The binder covers a mixed surface on its target, a bacterial nucleotidyltransferase domain-containing protein: a helix with exposed aromatic and charged side chains, a neighbouring strand, and a nearby stretch of loop and helix. The binder is an antibody Fv. All structures and outcomes here are computed, with no laboratory measurement behind them.

Target sequence: MERLLVQKGGFPSEIRGDIEKIESILIRYGAAKVILYGSLARGDYRADSDIDVCYEGIPDENYFRTVAECLMETQRRVSILDFKSIKGYFKQRILREGKLLYELK

Starting design: VH: QVQLQESGPGLVKPSETLSLTCTVSGFSMSDASVHWVRQAPGKGLEWLGVILDKSLIVYNTPFTSRLTISVDTSKNQFSLKLSSVTAADTAVYYCARYYGKTFDHWGQGTLVTVSS VL: EIVLTQSPDFQSVTPKEKVTITCRASQSVYFDLHWYQQKPDQSPKLLIKHADDLQSGIPSRFSGSGSGTDFTLTINSLEAEDAATYYCQQDFNARITFGQGTKLEIK

Numbering is sequential along each chain and follows no antibody scheme. Binder residues carry VH or VL, and residues without that label belong to the target. At the start, both antibody chains surround Phe64, VH Asp53 pairs with Arg65, and VL Asp52 pairs with Lys87. Each mutant is compared with the baseline, the best design so far.

As far as predicted binding goes, VL H50W/D52E/I96F is detrimental. VL Trp50 adds packing on Ser85, and VL Phe96 stays against Phe64. VL Glu52 keeps its charge, but the salt bridge to Lys87 passes to VL Asp53, so even a conservative mutation may not preserve a pairing.

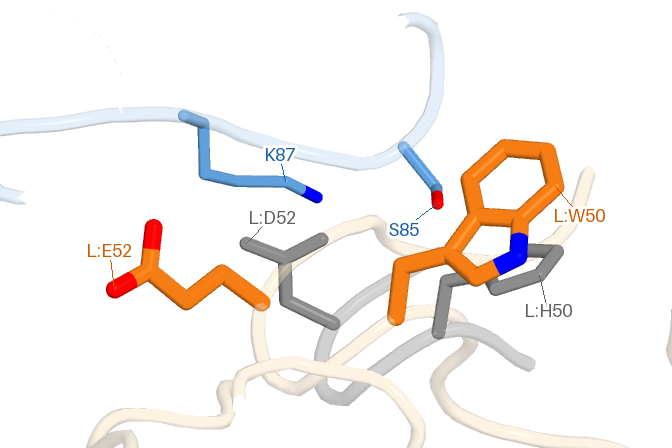
VL H50W/D52E beside Ser85 and Lys87, with old side chains gray, new ones orange and target residues blue. Each close-up shows one of several predicted models, with close polar atoms joined by dashes; the discussion ignores those that don't recur across predictions.

VH S33Q/V58Y with VL Q27R improves predicted affinity. All three longer side chains reach surface that their predecessors largely miss: VH Gln33 hydrogen-bonds to the Glu61 backbone, VH Tyr58 rests on Ala68, and VL Arg27 hydrogen-bonds to Ser79 despite the like charge of Arg77 nearby. No one mutation can take the credit, and all three enter the baseline.

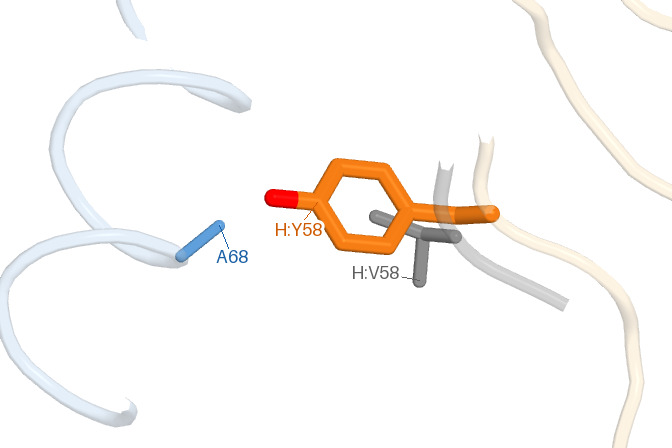
VH V58Y beside Ala68.

The model reports greatly impaired binding for VH D53P with VL I96M. VL Met96 still meets Phe64, but proline can only lie against Arg65, where aspartate forms a salt bridge. Lost charge pairing or a constrained loop may be responsible.

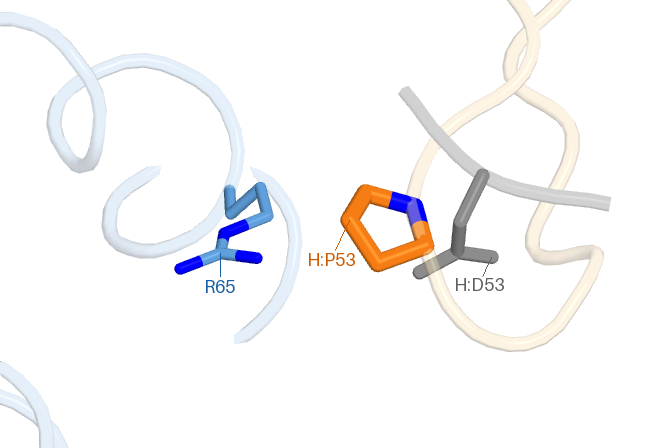
VH D53P beside Arg65.

Within the binder, VH D53N with VL R27T/N93M sharply decreases predicted affinity. The mutations remove the charge facing Arg65 and the side chains that hydrogen-bond to the strand from Val78 to Ile80. The complex cannot be modelled reliably, so the new contacts are unknown.

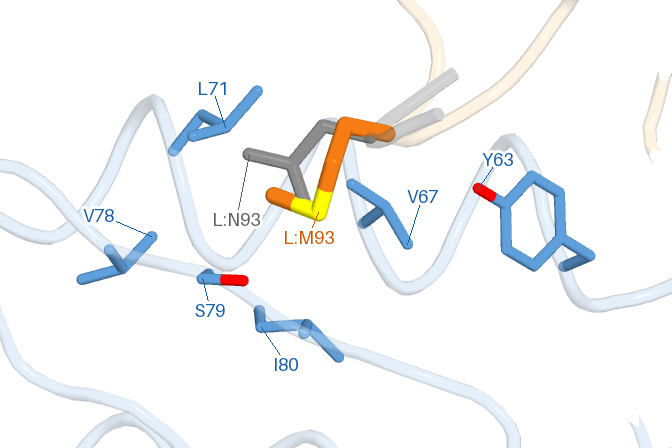
VL N93M among Tyr63, Val67, Val78 and Ile80.

For modelled binding, VH H35Y with VL D32M/R95I is detrimental. VL Met32 gains packing on Tyr63, while VL Ile95 makes no lasting contact. VH Tyr35 only grazes Phe64, and VH Tyr98 and VL Ile96 also lose their hold on it, suggesting that a looser pocket outweighs the gains.

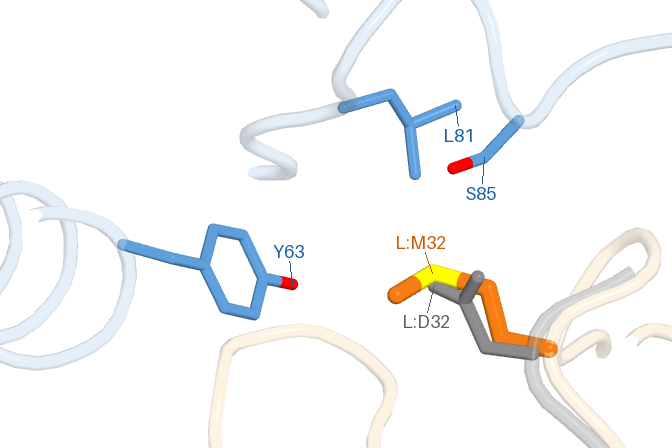
VL D32M beside Tyr63, Leu81 and Ser85.

VH K101R improves predicted affinity and joins the baseline. Arginine keeps the lysine's packing against Asp60 and Tyr63 and adds a hydrogen bond to Tyr63. The charge is unchanged, so the benefit probably comes from the reach and extra donors of the guanidinium group.

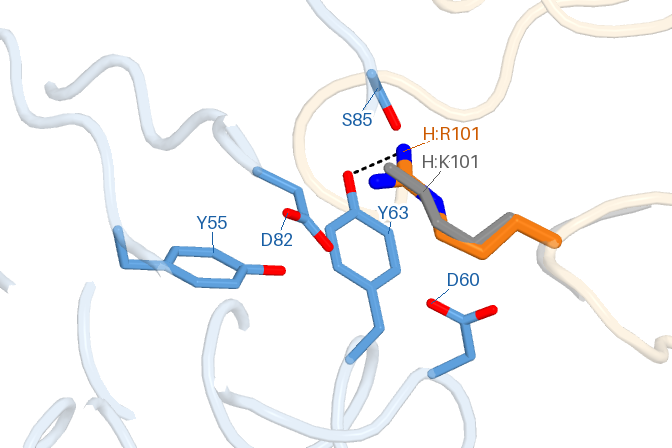
VH K101R among Asp60, Tyr63, Asp82 and Ser85.

The prediction for VL F31Y/D52W/N93Y is severely impaired binding. VL Tyr31 hydrogen-bonds to the Lys87 backbone but gives up Ile86 and Phe90, and VL Trp52 cannot form the salt bridge. VL Tyr93 loses the asparagine's hydrogen bonds to the Val78 and Ile80 backbone, which a small amide is well shaped to make.

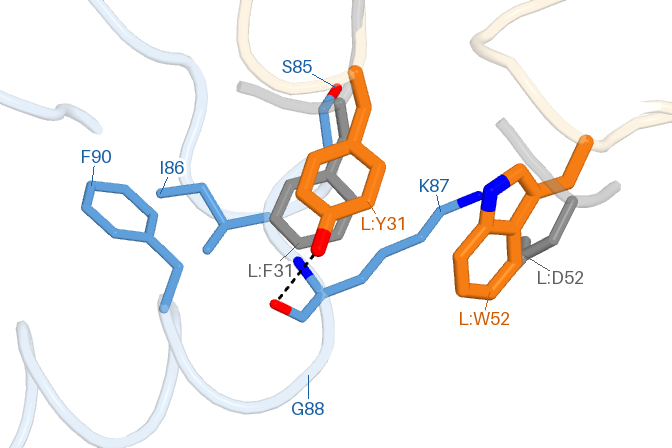
VL F31Y/D52W beside Ile86, Lys87 and Phe90.

On its own, VL F92I greatly decreases computed affinity. Phenylalanine lies across Ser79 and Leu81, whereas isoleucine only brushes Tyr63 and Leu81, and VL Tyr30 also stops packing on Tyr37. Hydrophobicity alone seems insufficient here without the reach and flat face of the ring.

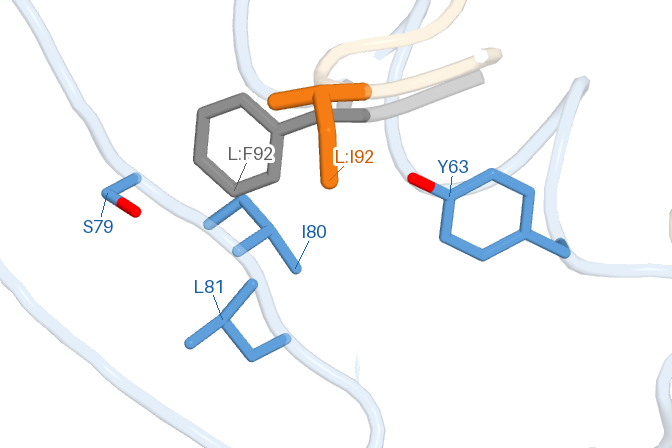
VL F92I beside Tyr63, Ser79 and Leu81.

As far as predicted binding goes, VH L56Y with VL Y30M is strongly detrimental. VH Tyr56 leaves Arg65 for Glu69, Met72 and a hydrogen bond to Glu73. VL Met30 retains Leu81 and Phe90 but loses Tyr37, and the nearby VL Phe31 and VL Phe92 lose some packing. Either mutation could be responsible.

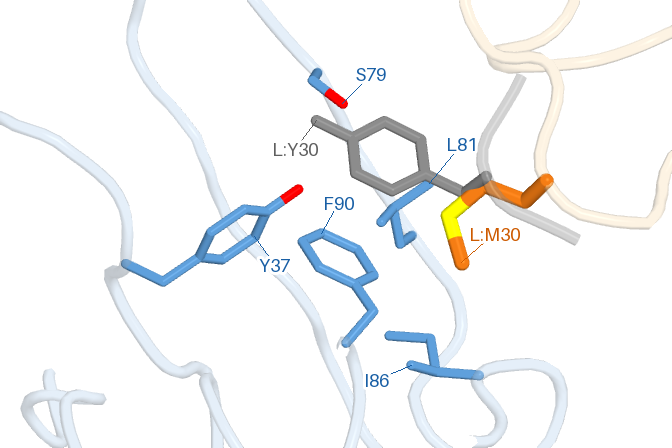
VL Y30M beside Tyr37, Leu81 and Phe90.

VH L52F weakens predicted affinity. The ring keeps Phe64 and Arg65 and adds Ala68, so local contacts do not explain the result. Across the interface, VL loses contacts with Tyr37 and Lys87, perhaps because the added bulk shifts the whole Fv.

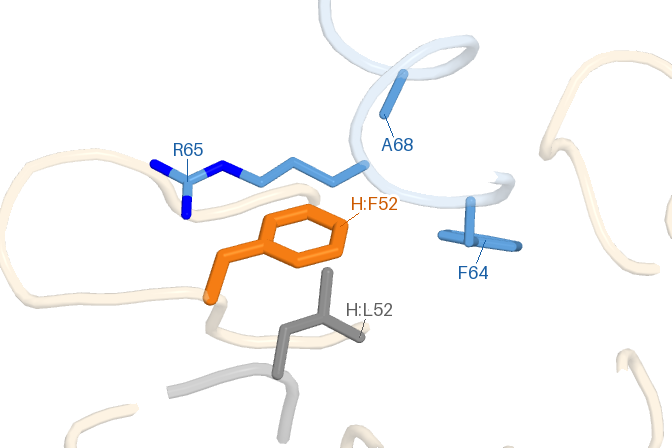
VH L52F beside Phe64, Arg65 and Ala68.

The model reports essentially unaltered binding for VH L56F. Phenylalanine keeps the contact with Arg65 and extends to Ala68, while VL Asp52 packs less against Lys87. The baseline keeps its leucine.

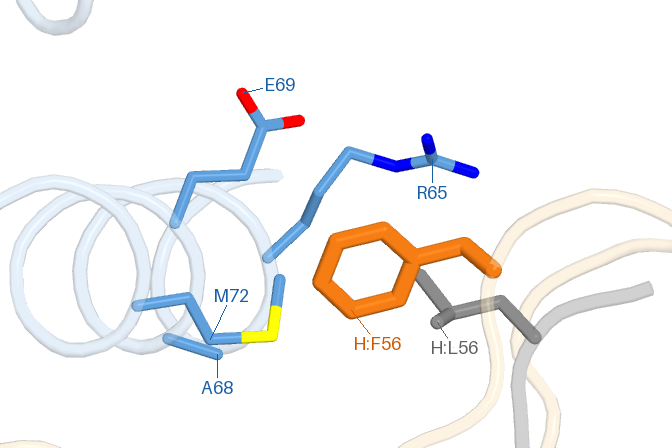
VH L56F beside Arg65, Ala68, Glu69 and Met72.

The VL F31Y/F92I change sharply decreases predicted affinity. VL Ile92 again falls short of the strand, and VL Tyr31 holds Lys87 without Ile86 or Phe90. Since VL F92I is very damaging alone, we can say only that the tyrosine does not rescue it.

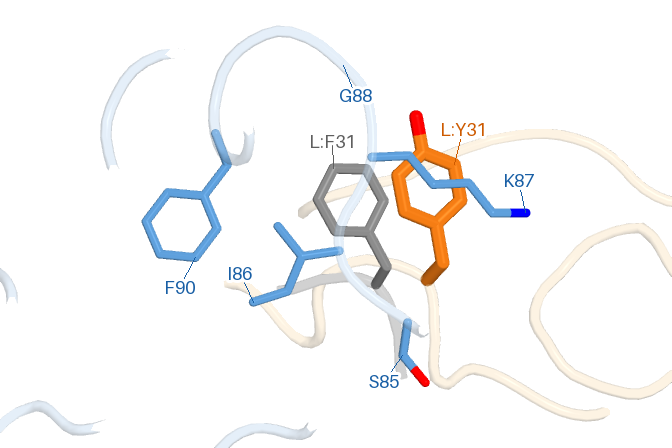
VL F31Y beside Ile86, Lys87 and Phe90.

For computed binding, VH L52D/Y58R with VL F31W is about neutral and is not kept. VH Asp52 takes over the Arg65 salt bridge from VH Asp53, VH Arg58 lies along Phe64 and Ala68, and VL Trp31 covers the same residues as phenylalanine. The main interactions survive in a different form, which may explain the tolerance.

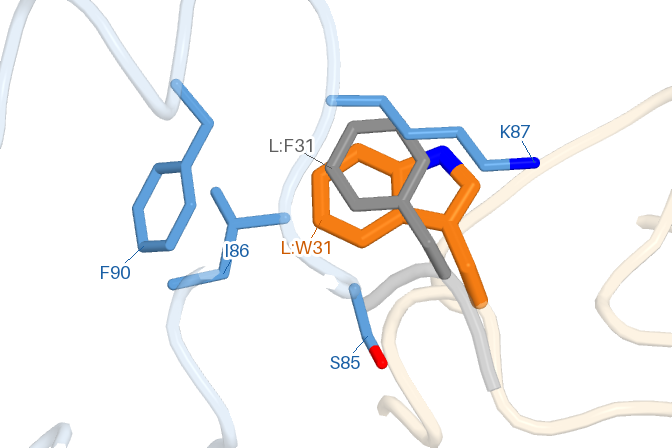
VL F31W beside Ile86, Lys87 and Phe90.

VH G100N leaves predicted affinity about as it is. Glycine and asparagine both only skim Asp60, so the added amide finds no steady partner, and glycine stays.

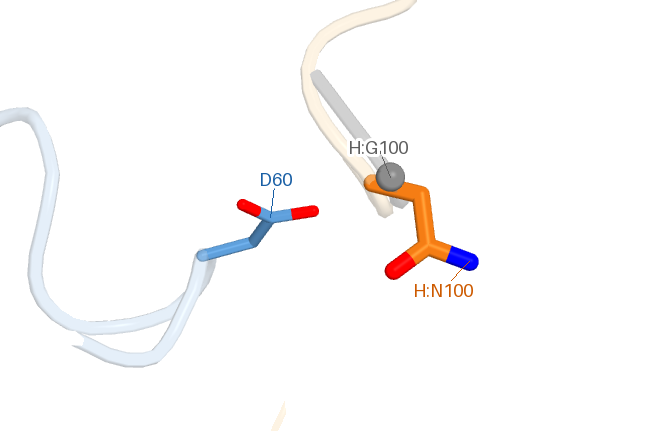
VH G100N beside Asp60.

The prediction for VH L56F with VL I96M is improved binding, and both mutations enter the baseline. VH Phe56 now spans Arg65, Ala68, Glu69 and Met72, VH Tyr58 also reaches Met72, and VL Met96 remains on Phe64. Because VH L56F alone is neutral, the methionine appears to matter, by itself or in combination. Its flexibility may let VH settle against the helix.

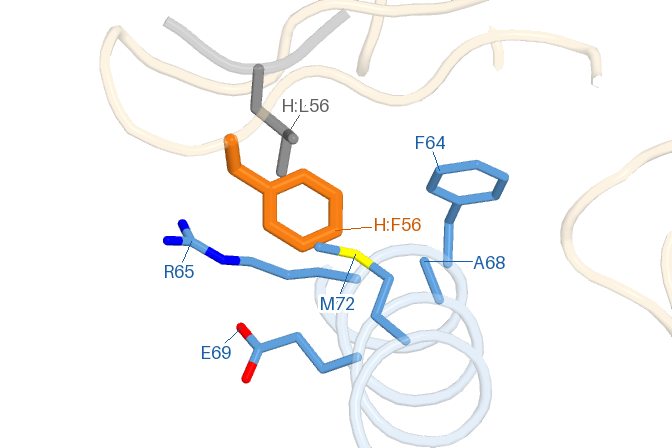
VH L56F beside Phe64, Arg65, Ala68, Glu69 and Met72.

Within the binder, VH Y58F/Y98W/R101I greatly decreases expected affinity. Isoleucine cannot make the arginine's hydrogen bond to Tyr63, tryptophan adds bulk near Phe64, and VH Phe58 lacks the tyrosine hydroxyl. With no dependable model of this complex, the cause remains open.

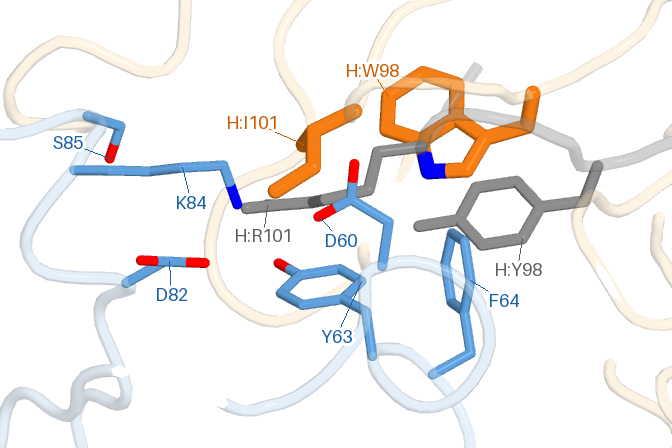
VH Y98W/R101I beside Asp60, Tyr63 and Phe64.

As far as modelled binding goes, VH S30K with VL Y30F/D91I is strongly detrimental. VH Lys30, like serine, hardly reaches Glu61. VL Phe30 packs well but cannot hydrogen-bond to Tyr37, and VL Ile91 loses the backbone hydrogen bond with Tyr63. These polar losses are plausible causes.

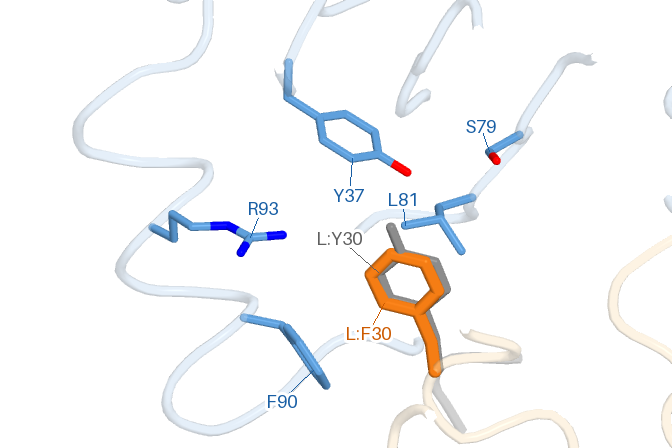
VL Y30F beside Tyr37, Leu81 and Phe90.

VH R101N with VL R27I/F31P greatly weakens predicted affinity. The mutations shorten the arginines that reach Tyr63 and the Val78 backbone, and remove the aromatic ring covering Ile86, Lys87 and Phe90. The mutant's placement is too uncertain to show which loss matters most.

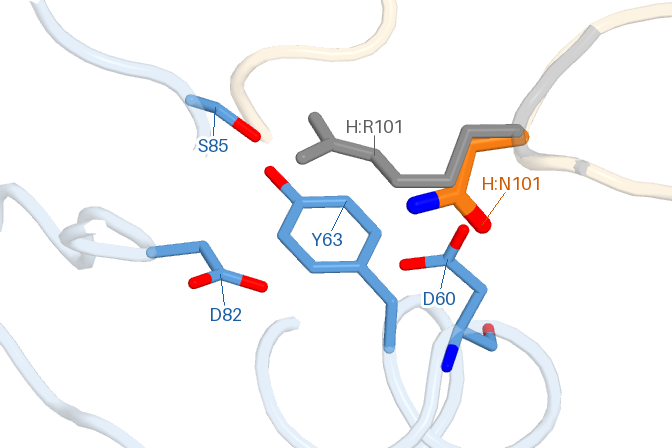
VH R101N, laid onto the baseline's pose, beside Asp60, Tyr63, Asp82 and Ser85.

The best design overall carries VH S33Q/L56F/V58Y/K101R and VL Q27R/I96M, and is predicted to bind far better than the start, with a confidently modelled interface.

Final design: VH: QVQLQESGPGLVKPSETLSLTCTVSGFSMSDAQVHWVRQAPGKGLEWLGVILDKSFIYYNTPFTSRLTISVDTSKNQFSLKLSSVTAADTAVYYCARYYGRTFDHWGQGTLVTVSS VL: EIVLTQSPDFQSVTPKEKVTITCRASRSVYFDLHWYQQKPDQSPKLLIKHADDLQSGIPSRFSGSGSGTDFTLTINSLEAEDAATYYCQQDFNARMTFGQGTKLEIK

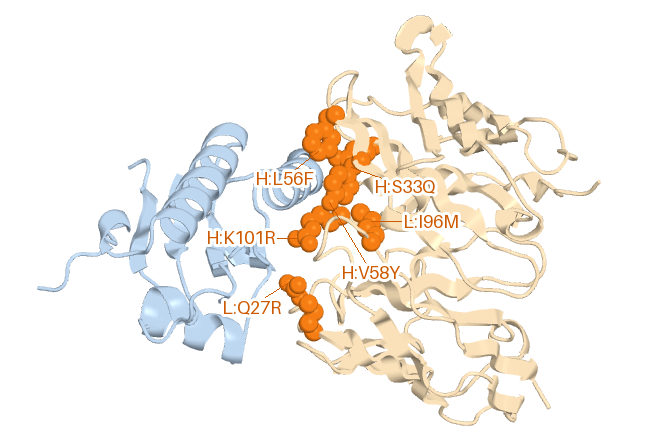
The final complex, with the target pale blue, the binder pale orange and side chains that differ from the start as orange spheres.

On the helix, the predictions favor a close-fitting pocket around Phe64, lined by VH His35, VH Trp47, VH Val50, VL Ala94 and VL Met96. With that methionine present, aromatic rings at VH 56 and VH 58 extend the cover to Ala68 and Met72. Arg65 appears to want an acidic partner, at VH 53 or possibly VH 52, and arginine at VH 101 suits Asp60 and Tyr63 better than lysine.

Along the strand and beyond, they favor aromatic side chains from VL: phenylalanine at VL 92 over Ser79 and Leu81, tyrosine at VL 30 to hydrogen-bond with Tyr37, and phenylalanine or perhaps tryptophan at VL 31. Polar support comes from VL Arg27 at the strand, VL Asp52 at Lys87 and VL Asp91 at Tyr63.

The clearest things to avoid are trading the ring at VL 92 for a branched side chain and enlarging VH 52 to phenylalanine, since each is predicted to hurt alone. Combined mutants also argue, less directly, against loosening the Phe64 pocket, leaving Arg65 or Lys87 without an acidic partner, and replacing VL Asp91 or VL Asn93 with larger, more hydrophobic residues.